# Reading an antibody's interface with ribosomal protein uS19

The starting design is an antibody Fv that sits across loops and neighbouring helical residues of its target, the small ribosomal subunit protein uS19 from Xanthobacter autotrophicus.

Target: MTRSVWKGPFVDGYLLKKAEAASGSGRRDVIKIWSRRSTILPQFVGLTFGVYNGHKHVPVNVSEEMIGHKFGEFAPTRTYYGHAADKKSKRR

Starting design: VH: QITLKESGPTLVKPTQTLTLTCTVSGFSLTEDWINWIRQPPGKALEWLGVILFEDYKKYNAAFMSRLTITKDNSKNQVVLTMNNMDPVDTATYYCARTGVTYKINYIDYWGQGTLVTVSS VL: DIQMTQSPSSLSASVGDRVTITCKASQDIRNYLAWYQQKPGKAPKLLIYDASNRLTGVPDRFSGSGYGTDFTFTISSLQPEDIATYFCQQRLQLSRTFGQGTKLEIK

Modelled complex:
Amino acid sequence: MTRSVWKGPFVDGYLLKKAEAASGSGRRDVIKIWSRRSTILPQFVGLTFGVYNGHKHVPVNVSEEMIGHKFGEFAPTRTYYGHAADKKSKRR
Amino acid sequence: QITLKESGPTLVKPTQTLTLTCTVSGFSLTEDWINWIRQPPGKALEWLGVILFEDYKKYNAAFMSRLTITKDNSKNQVVLTMNNMDPVDTATYYCARTGVTYKINYIDYWGQGTLVTVSS
Amino acid sequence: DIQMTQSPSSLSASVGDRVTITCKASQDIRNYLAWYQQKPGKAPKLLIYDASNRLTGVPDRFSGSGYGTDFTFTISSLQPEDIATYFCQQRLQLSRTFGQGTKLEIK
């Protein structure tokens, strides 16, 4: 158990806990998270996160070039997904 | 305005330790990263290392036994220490920012550089 | 580490010429490549990121292209102020690596 205060960039505590558990188990499960604002840390490289975008959990395979970015950058929240189904003037 | 400035000795004797300080302004060391890069006269750029977060660092494997990069966010300073200097280490040393806050993650701002000569 | 190999190492061209420089990565780096300009006695200056995106303020005569391992930097009409050494740089890895540089001179 660490005795020091976390001094790195923002990461939600539950995300850290899930990531530590996944790394220790050796399992390749998708780690579901809602924390779009958390920073991708070096120890997350090789893990897959399901990042919530308001609609679904987008799978994000973390690689080294992603370190320092926020998880939300890889699970866009653009809402026009629904516009592909917009049929206001038609009954079919 | 984003600025970076290298300071430290310009002449070092072989076997001595080089200490360079990069003083930054206009951005936060808690978010953006500082790289150290050197360029021997007339030669290519050599990336030495980067400090990302409070304690996370990555060093060029060729130099990692001799390098230490530390930072003090309250002083806006990043310090490079390179042990056991040799004449082949004569180069212009740059500190340079990786602009993570601009979400492009490329080295975008460089200091003016400081020439360090290693000779007897 | 990923090796970046530039070609040619030097070239001479006339004002108005189209200039092309290539950069080859030792492994797939997708589009994670930048081009830098370094004038004599100065620090490098970022021109192009993500292989093809010009940084704000960079003249449109500078362009880049490529994906994977093979990248091209082009100056469409060479100007006298473009005398410099040009470097590519990969950012797939934290351990950044640079090409050896291409020295560009005006005839």
């Amino acid at each position: 158990m660490t005795r020091s205060v976390w001094k790195g960039p923002f990461v939600d505590g539950y995300l850290l806990k899930k990531a530590e558990a996944a790394s220790g188990s050796g399992r390749r499960d998708v780690i579901k998270i809602w924390s779009r604002r958390s920073t991708i840390l070096p120890q997350f490289v090789g893990l897959t996160f399901g990042v919530y975008n308001g609609h679904k959990h987008v799978p994000v395979n973390v690689s080294e070039e992603m370190i320092g970015h926020k998880f939300g950058e890889f699970a866009p929240t653009r809402t026009y997904y629904g516009h592909a189904a917009d049929k206001k003037s038609k009954r079919r | 305005q984003i600025t970076l400035k290298e300071s430290g000795p310009t002449l070092v004797k072989p076997t001595q330790t080089l200490t360079l300080t990069c003083t930054v302004s206009g951005f936060s060391l808690t978010e953006d990263w500082i790289n150290w890069i050197r360029q021997p006269p007339g030669k290519a750029l050599e990336w030495l290392g980067v400090i990302l977060f409070e304690d996370y660092k990555k060093y060029n494997a060729a130099f990692m036994s001799r390098l230490t990069i530390t930072k003090d966010n309250s002083k806006n300073q990043v310090v490079l220490t390179m042990n056991n200097m040799d004449p082949v280490d004569t180069a212009t040393y740059y500190c340079a920012r990786t602009g993570v806050t601009y979400k492009i993650n490329y080295i975008d701002y460089w200091g003016q550089g400081t020439l360090v000569t290693v000779s007897s | 580490d990923i090796q970046m190999t530039q070609s040619p190492s030097s070239l001479s061209a006339s004002v108005g010429d189209r200039v092309t420089i290539t950069c080859k990565a030792s492994q797939d780096i997708r589009n994670y490549l930048a081009w830098y300009q370094q004038k004599p006695g100065k620090a490098p200056k970022l021109l192009i990121y993500d292989a093809s995106n010009r940084l704000t303020g960079v003249p449109d005569r500078f362009s880049g292209s490529g994906y994977g391992t093979d990248f091209t930097f082009t100056i469409s009409s060479l100007q006298p102020e473009d005398i410099a050494t040009y470097f590519c740089q990969q950012r797939l890895q934290l351990s950044r690596t640079f090409g050896q540089g291409t020295k560009l001179e005006i005839k």

All complexes here are modelled, and the binding outcomes are predictions drawn from them, not measurements. Antibody residues carry H: (heavy) or L: (light) and are numbered sequentially along each chain; target residues have no prefix.

In CDR-H2, H:Phe53 rests on Pro9, Leu41 and Pro42, and H:Tyr56 on Pro42. H:Trp33 of CDR-H1 meets Ile67, while CDR-H3 covers Ile67 to His69 and reaches Glu73. The light chain faces Glu64 and Glu65. Each variant is compared with the parent sequence, the best design so far.

## H:F53R/L:Y32F/L:L94F

Problem: H:Phe53 lies on Pro9, Leu41 and Pro42, L:Tyr32 on Glu65, and L:Leu94 on Glu64 and Ile67. Would these three replacements leave binding unaffected?

Solution: No, predicted binding drops, and the parent stays. No reliable pose emerges. Arginine may suit the nonpolar patch poorly, but the three effects cannot be separated.

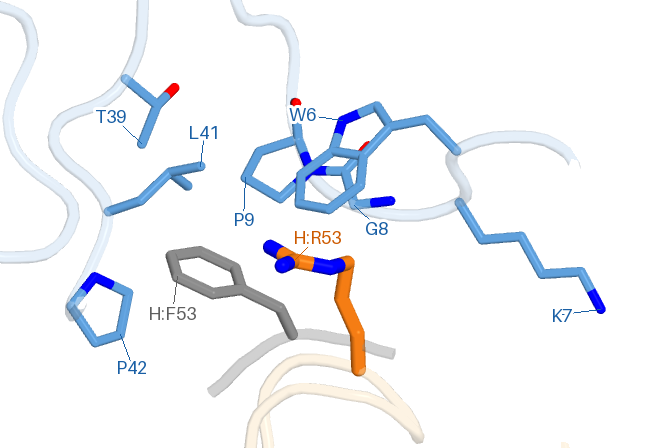
H:F53R near Pro9, Leu41 and Pro42 on the parent's pose, with the old side chain gray, the new one orange and the target blue. Dashes in these pictures mark polar contacts in a single prediction; the text follows the consensus of the predictions, so the two can differ.

## H:T30Y

Problem: H:Thr30 in CDR-H1 has no lasting target contact. Does tyrosine cost us any binding?

Solution: No, predicted binding gains, and this variant becomes the parent. The ring lies against Lys7, probably reaching surface that threonine cannot. The pose shifts, giving L:Arg91 a hydrogen bond to His69 and taking H:Lys103 off Glu73.

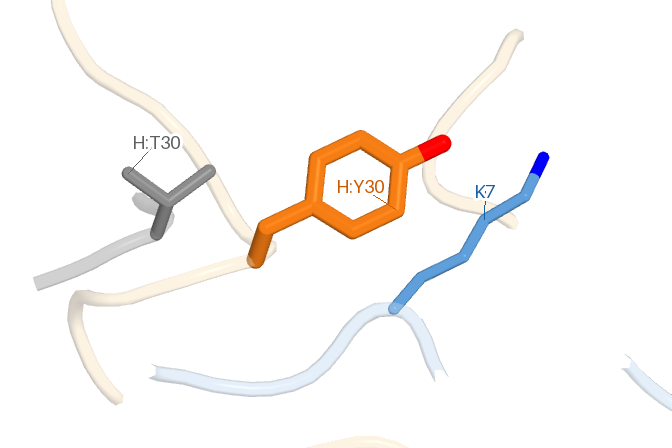
H:T30Y beside Lys7.

## L:R30H

Problem: L:Arg30 in CDR-L1 forms a salt bridge with Glu65. Tighter or looser binding with histidine?

Solution: Far looser, by prediction, so arginine stays. The pose is uncertain, but a shorter, mostly neutral histidine would probably give up the bridge.

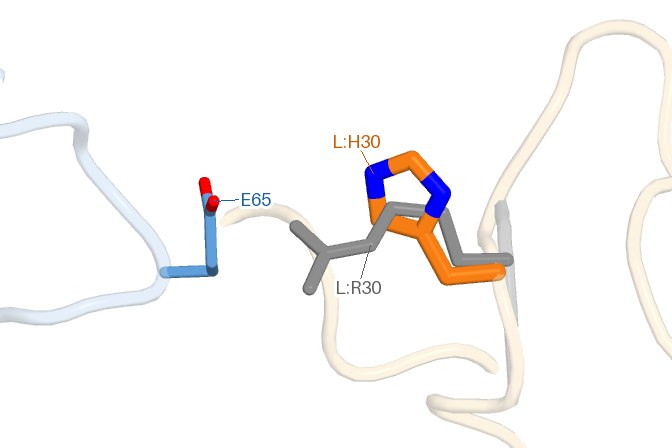
L:R30H near Glu65, on the parent's pose.

## L:Y32W

Problem: L:Tyr32 in CDR-L1 leans on Glu65. We need a binder at least as good as the parent. Does tryptophan clear that bar?

Solution: No, it is predicted to fall short and is dropped. The larger ring may crowd this spot, though there is no dependable pose to check.

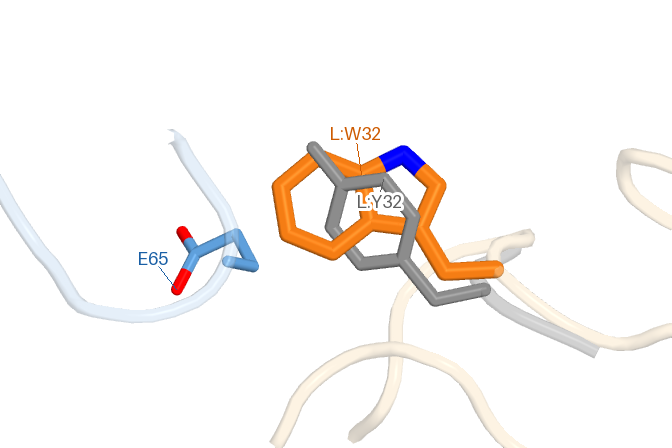
L:Y32W near Glu65, on the parent's pose.

## H:N105E

Problem: H:Asn105 in CDR-H3 hydrogen-bonds to the Ile67 backbone and touches His69. Is binding diminished with glutamate?

Solution: Yes, predicted binding is greatly diminished, and asparagine stays. The variant has no convincing placement. Glutamate cannot donate a hydrogen bond as the amide can, and nearby Glu65 and Glu73 may repel it.

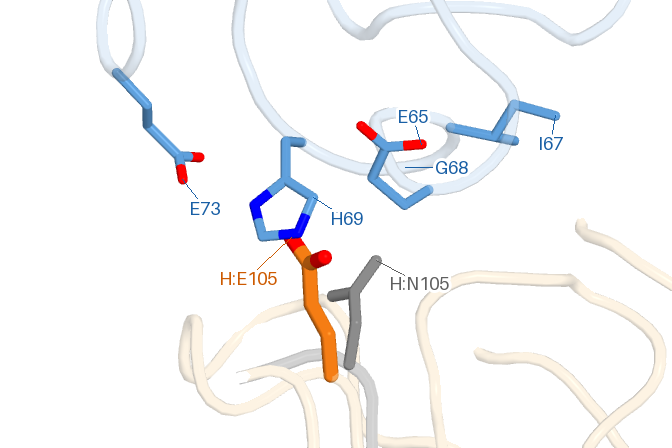
H:N105E among Glu65, Ile67, His69 and Glu73, on the parent's pose.

## H:Y56A

Problem: H:Tyr56 rests against Pro42. Is it true that alanine would leave binding unaffected?

Solution: No, computed binding drops steeply, and the parent stands. No clear pose remains. Aromatic rings stack well on proline, and a methyl group probably cannot replace what tyrosine supplies.

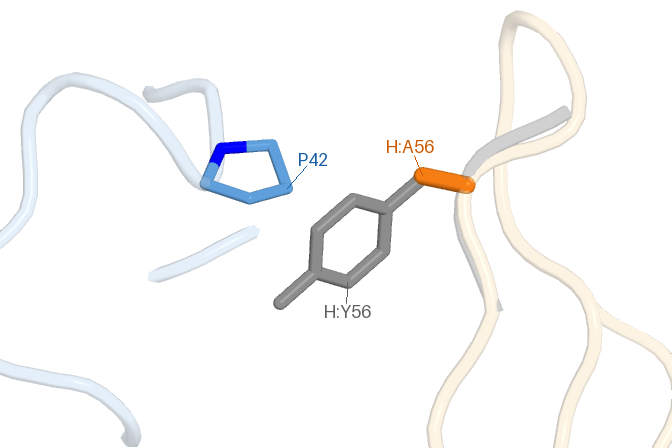
H:Y56A beside Pro42, on the parent's pose.

## H:V100E

Problem: H:Val100 in CDR-H3 sits against Gly68. Does glutamate cost us anything?

Solution: No cost; predicted binding roughly holds, but the parent is kept. Salt bridges form from H:Glu100 to Lys70 and from H:Lys58 to Glu65, while H:Trp33 leaves Ile67 and L:Leu94 loses its packing against Glu64. The gains and losses may cancel.

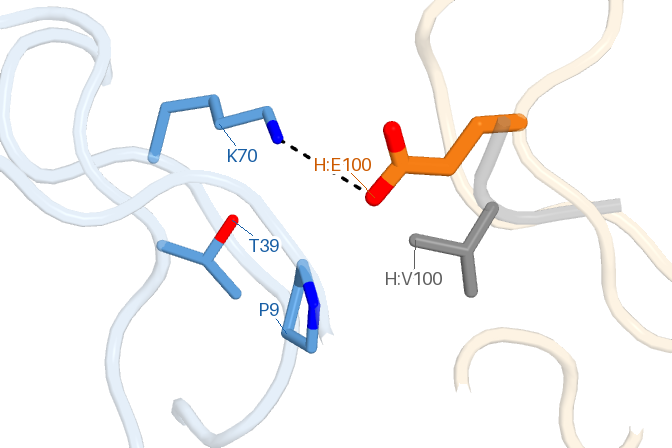
H:V100E near Pro9, Thr39 and Lys70, on the variant's pose.

## L:R91N

Problem: L:Arg91 in CDR-L3 hydrogen-bonds to His69 and the Glu65 backbone. Tighter or looser with asparagine?

Solution: Looser in the model, so arginine remains. The pose is unresolved, but asparagine is probably too short to reach both partners.

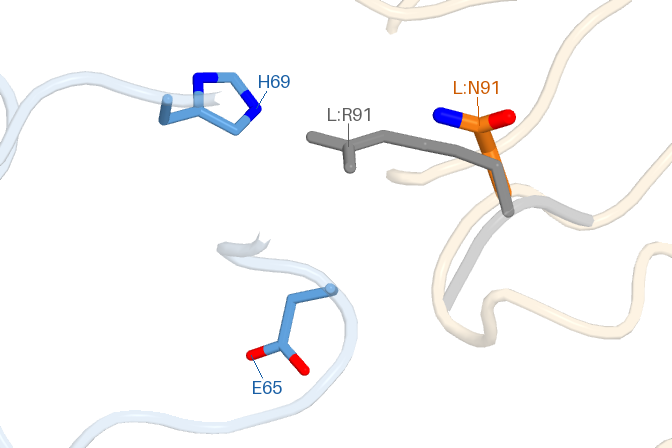
L:R91N near Glu65 and His69, on the parent's pose.

## H:Y56W/H:V100S/L:L94N

Problem: H:Tyr56 touches Pro42, H:Val100 touches Gly68, and L:Leu94 meets Glu64 and Ile67. Does this triple variant at least match the parent?

Solution: No, it is predicted to fall far short and is set aside, with no trustworthy pose. Two nonpolar side chains turn polar while a ring grows, and any of these could be responsible.

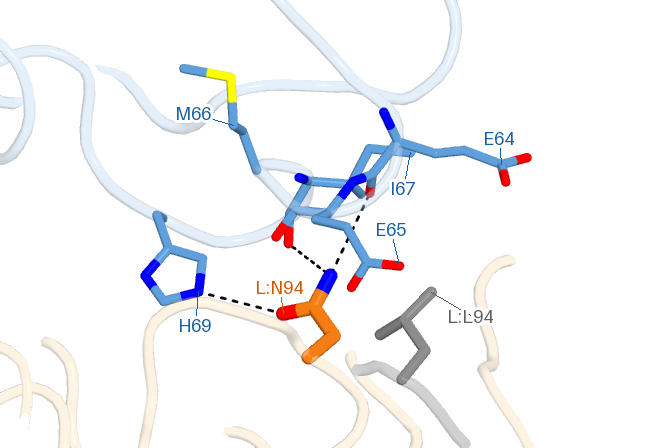
L:L94N near Glu64, Glu65 and Ile67.

## L:L94K

Problem: L:Leu94 in CDR-L3 lies against Glu64 and Ile67, and its backbone hydrogen-bonds to Glu64. Is binding diminished with lysine?

Solution: No, predicted binding is enhanced, making this the new parent. L:Lys94 hydrogen-bonds to the backbones of Glu65 and Ile67. In a shifted pose, H:Glu31 bonds to the Phe10 backbone and pairs with Lys70, H:Trp33 trades Ile67 for His69, and H:Val100 leaves Gly68. The benefit may come from the whole rearrangement.

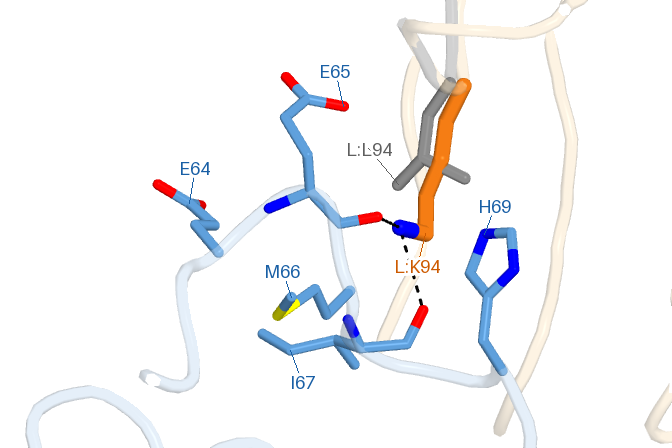
L:L94K near Glu64, Glu65 and Ile67, on the variant's pose.

## H:F53N

Problem: H:Phe53 now nestles among Pro9, Thr39, Pro42, Ile67 and Gly68. Would asparagine leave binding unaffected?

Solution: No, predicted binding falls sharply, and phenylalanine stays. Although the pose is uncertain, a small polar amide probably cannot fill this largely nonpolar site. The earlier variant containing H:F53R fits the same preference.

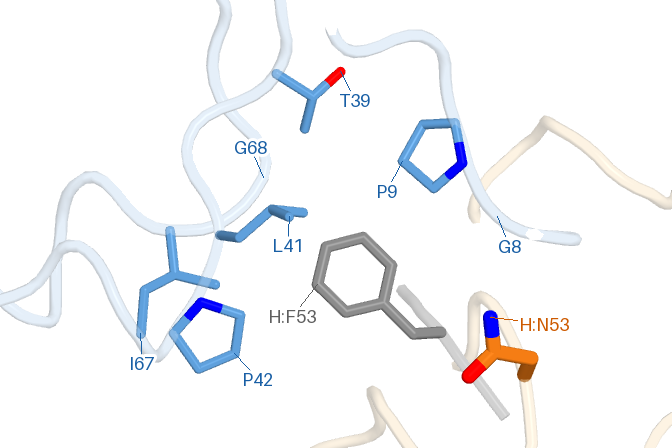
H:F53N among Pro9, Thr39, Pro42 and Ile67, on the parent's pose.

## H:T101E

Problem: H:Thr101 in CDR-H3 only grazes Lys70 and Glu73. Does glutamate cost any binding?

Solution: No, computed binding is about the same, and the parent is retained. Glutamate finds no stable partner, suggesting a peripheral position.

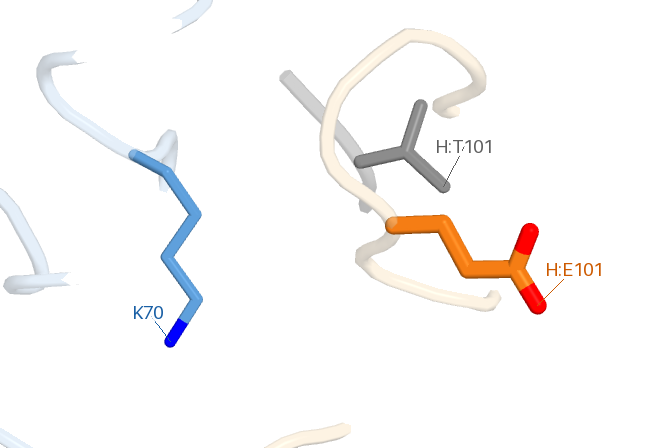
H:T101E near Lys70.

## H:Y56F

Problem: H:Tyr56 now contacts Pro42 and Ile67. Tighter or looser with phenylalanine?

Solution: Far looser, by prediction, so tyrosine stays. Removing just the hydroxyl leaves no reliable pose. That group seems to matter, although the parent's contacts do not explain so large a loss.

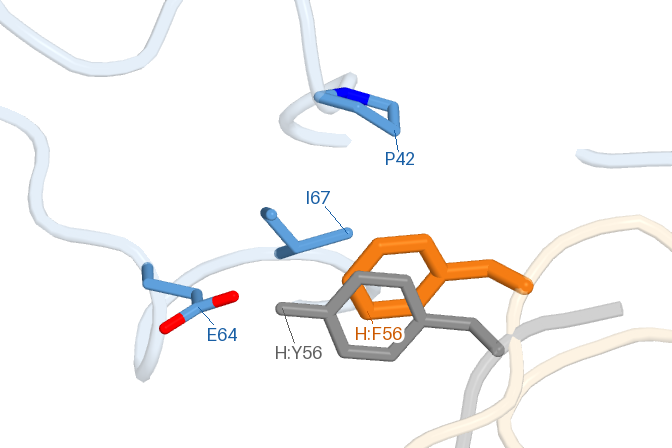
H:Y56F near Pro42, Glu64 and Ile67.

## L:R91K

Problem: L:Arg91 now forms a salt bridge with Glu73. We need binding at least equal to the parent's. Does lysine deliver it?

Solution: No, predicted binding falls short, and arginine is kept. Lysine holds no lasting contact, though H:Asn105 gains a hydrogen bond to His69. Together with L:R91N, this suggests that arginine's reach and multiple hydrogen-bond donors matter beyond its charge.

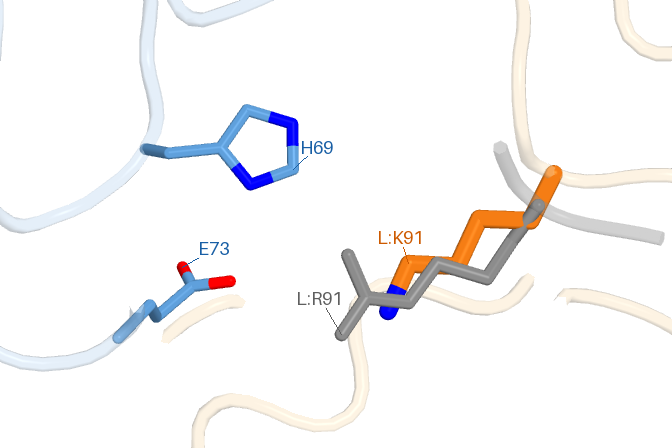
L:R91K near His69 and Glu73.

## H:E54Y/L:L55Y/L:K94L

Problem: H:Glu54 in CDR-H2 and L:Leu55 in CDR-L2 lack stable target contacts, while L:Lys94 bonds to the Glu65 and Ile67 backbones. Is binding diminished with two tyrosines and a return to leucine?

Solution: No, predicted binding is enhanced, and all three replacements carry forward. H:Tyr54 covers Val5, Gly8, Pro9 and Leu41 and hydrogen-bonds to the Pro9 backbone, whereas L:Tyr55 finds no regular partner. The pose shifts: L:Leu94, H:Trp33, H:Val100 and H:Asn105 recover earlier contacts, and H:Glu31 releases Phe10 and Lys70. The ring of H:Tyr54 suits its nonpolar surroundings, but no variant isolates its contribution.

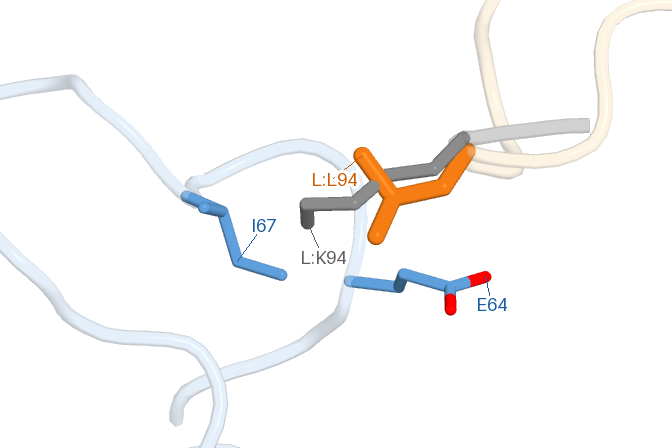
L:K94L beside Glu64 and Ile67, on the variant's pose.

## L:R30Y

Problem: L:Arg30 still pairs with Glu65. Is it true that tyrosine would leave binding unaffected?

Solution: No, predicted binding drops, and the parent stands. Tyrosine makes no lasting contact, and the backbone hydrogen bonds from L:Leu92 to Glu65 and L:Leu94 to Glu64 disappear. As with histidine, losing the salt bridge probably loosens the light chain's hold.

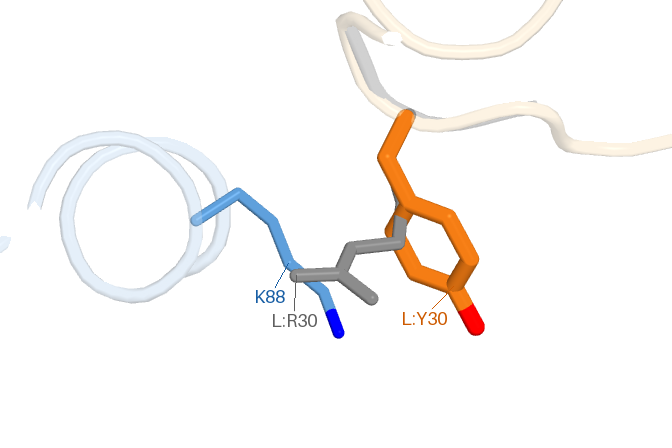
L:R30Y with Lys88, on the variant's pose.

## The resulting design

The best design overall is: VH: QITLKESGPTLVKPTQTLTLTCTVSGFSLYEDWINWIRQPPGKALEWLGVILFYDYKKYNAAFMSRLTITKDNSKNQVVLTMNNMDPVDTATYYCARTGVTYKINYIDYWGQGTLVTVSS VL: DIQMTQSPSSLSASVGDRVTITCKASQDIRNYLAWYQQKPGKAPKLLIYDASNRYTGVPDRFSGSGYGTDFTFTISSLQPEDIATYFCQQRLQLSRTFGQGTKLEIK

It differs from the start by H:T30Y/H:E54Y/L:L55Y and is predicted to bind far better, with moderate confidence in the modelled interface.

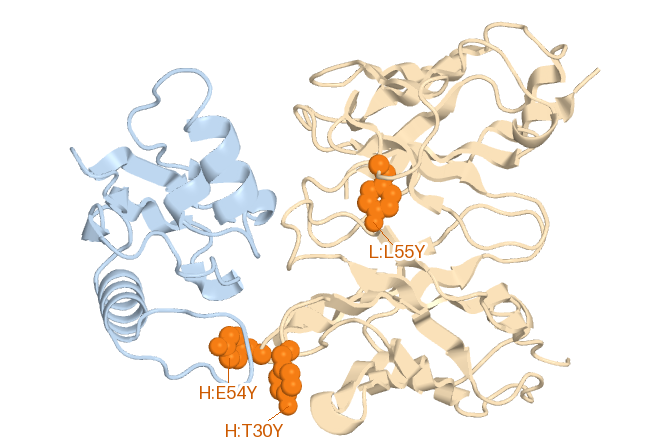
The final complex, with the target pale blue, the antibody pale orange and side chains that differ from the start as orange spheres.

## What uS19 wants from a binder

Around Lys7, Pro9, Leu41 and Pro42, the predictions favor aromatic side chains: H:Tyr30, H:Phe53, H:Tyr56 and, on less direct evidence, H:Tyr54. H:Tyr56 appears to need its hydroxyl, and in the final model it hydrogen-bonds to Gln43.

Along Glu64 to His69, they favor L:Arg30 for its salt bridge, L:Arg91 and H:Asn105 for hydrogen bonds, and L:Tyr32 for packing, with H:Trp33 resting on Ile67. Either L:Leu94 or L:Lys94 can serve, in different poses.

They argue against shrinking the CDR-H2 rings, enlarging L:Tyr32, replacing either arginine or making H:Asn105 acidic. Glutamate is tolerated in place of H:Val100 or H:Thr101 but brings no predicted gain.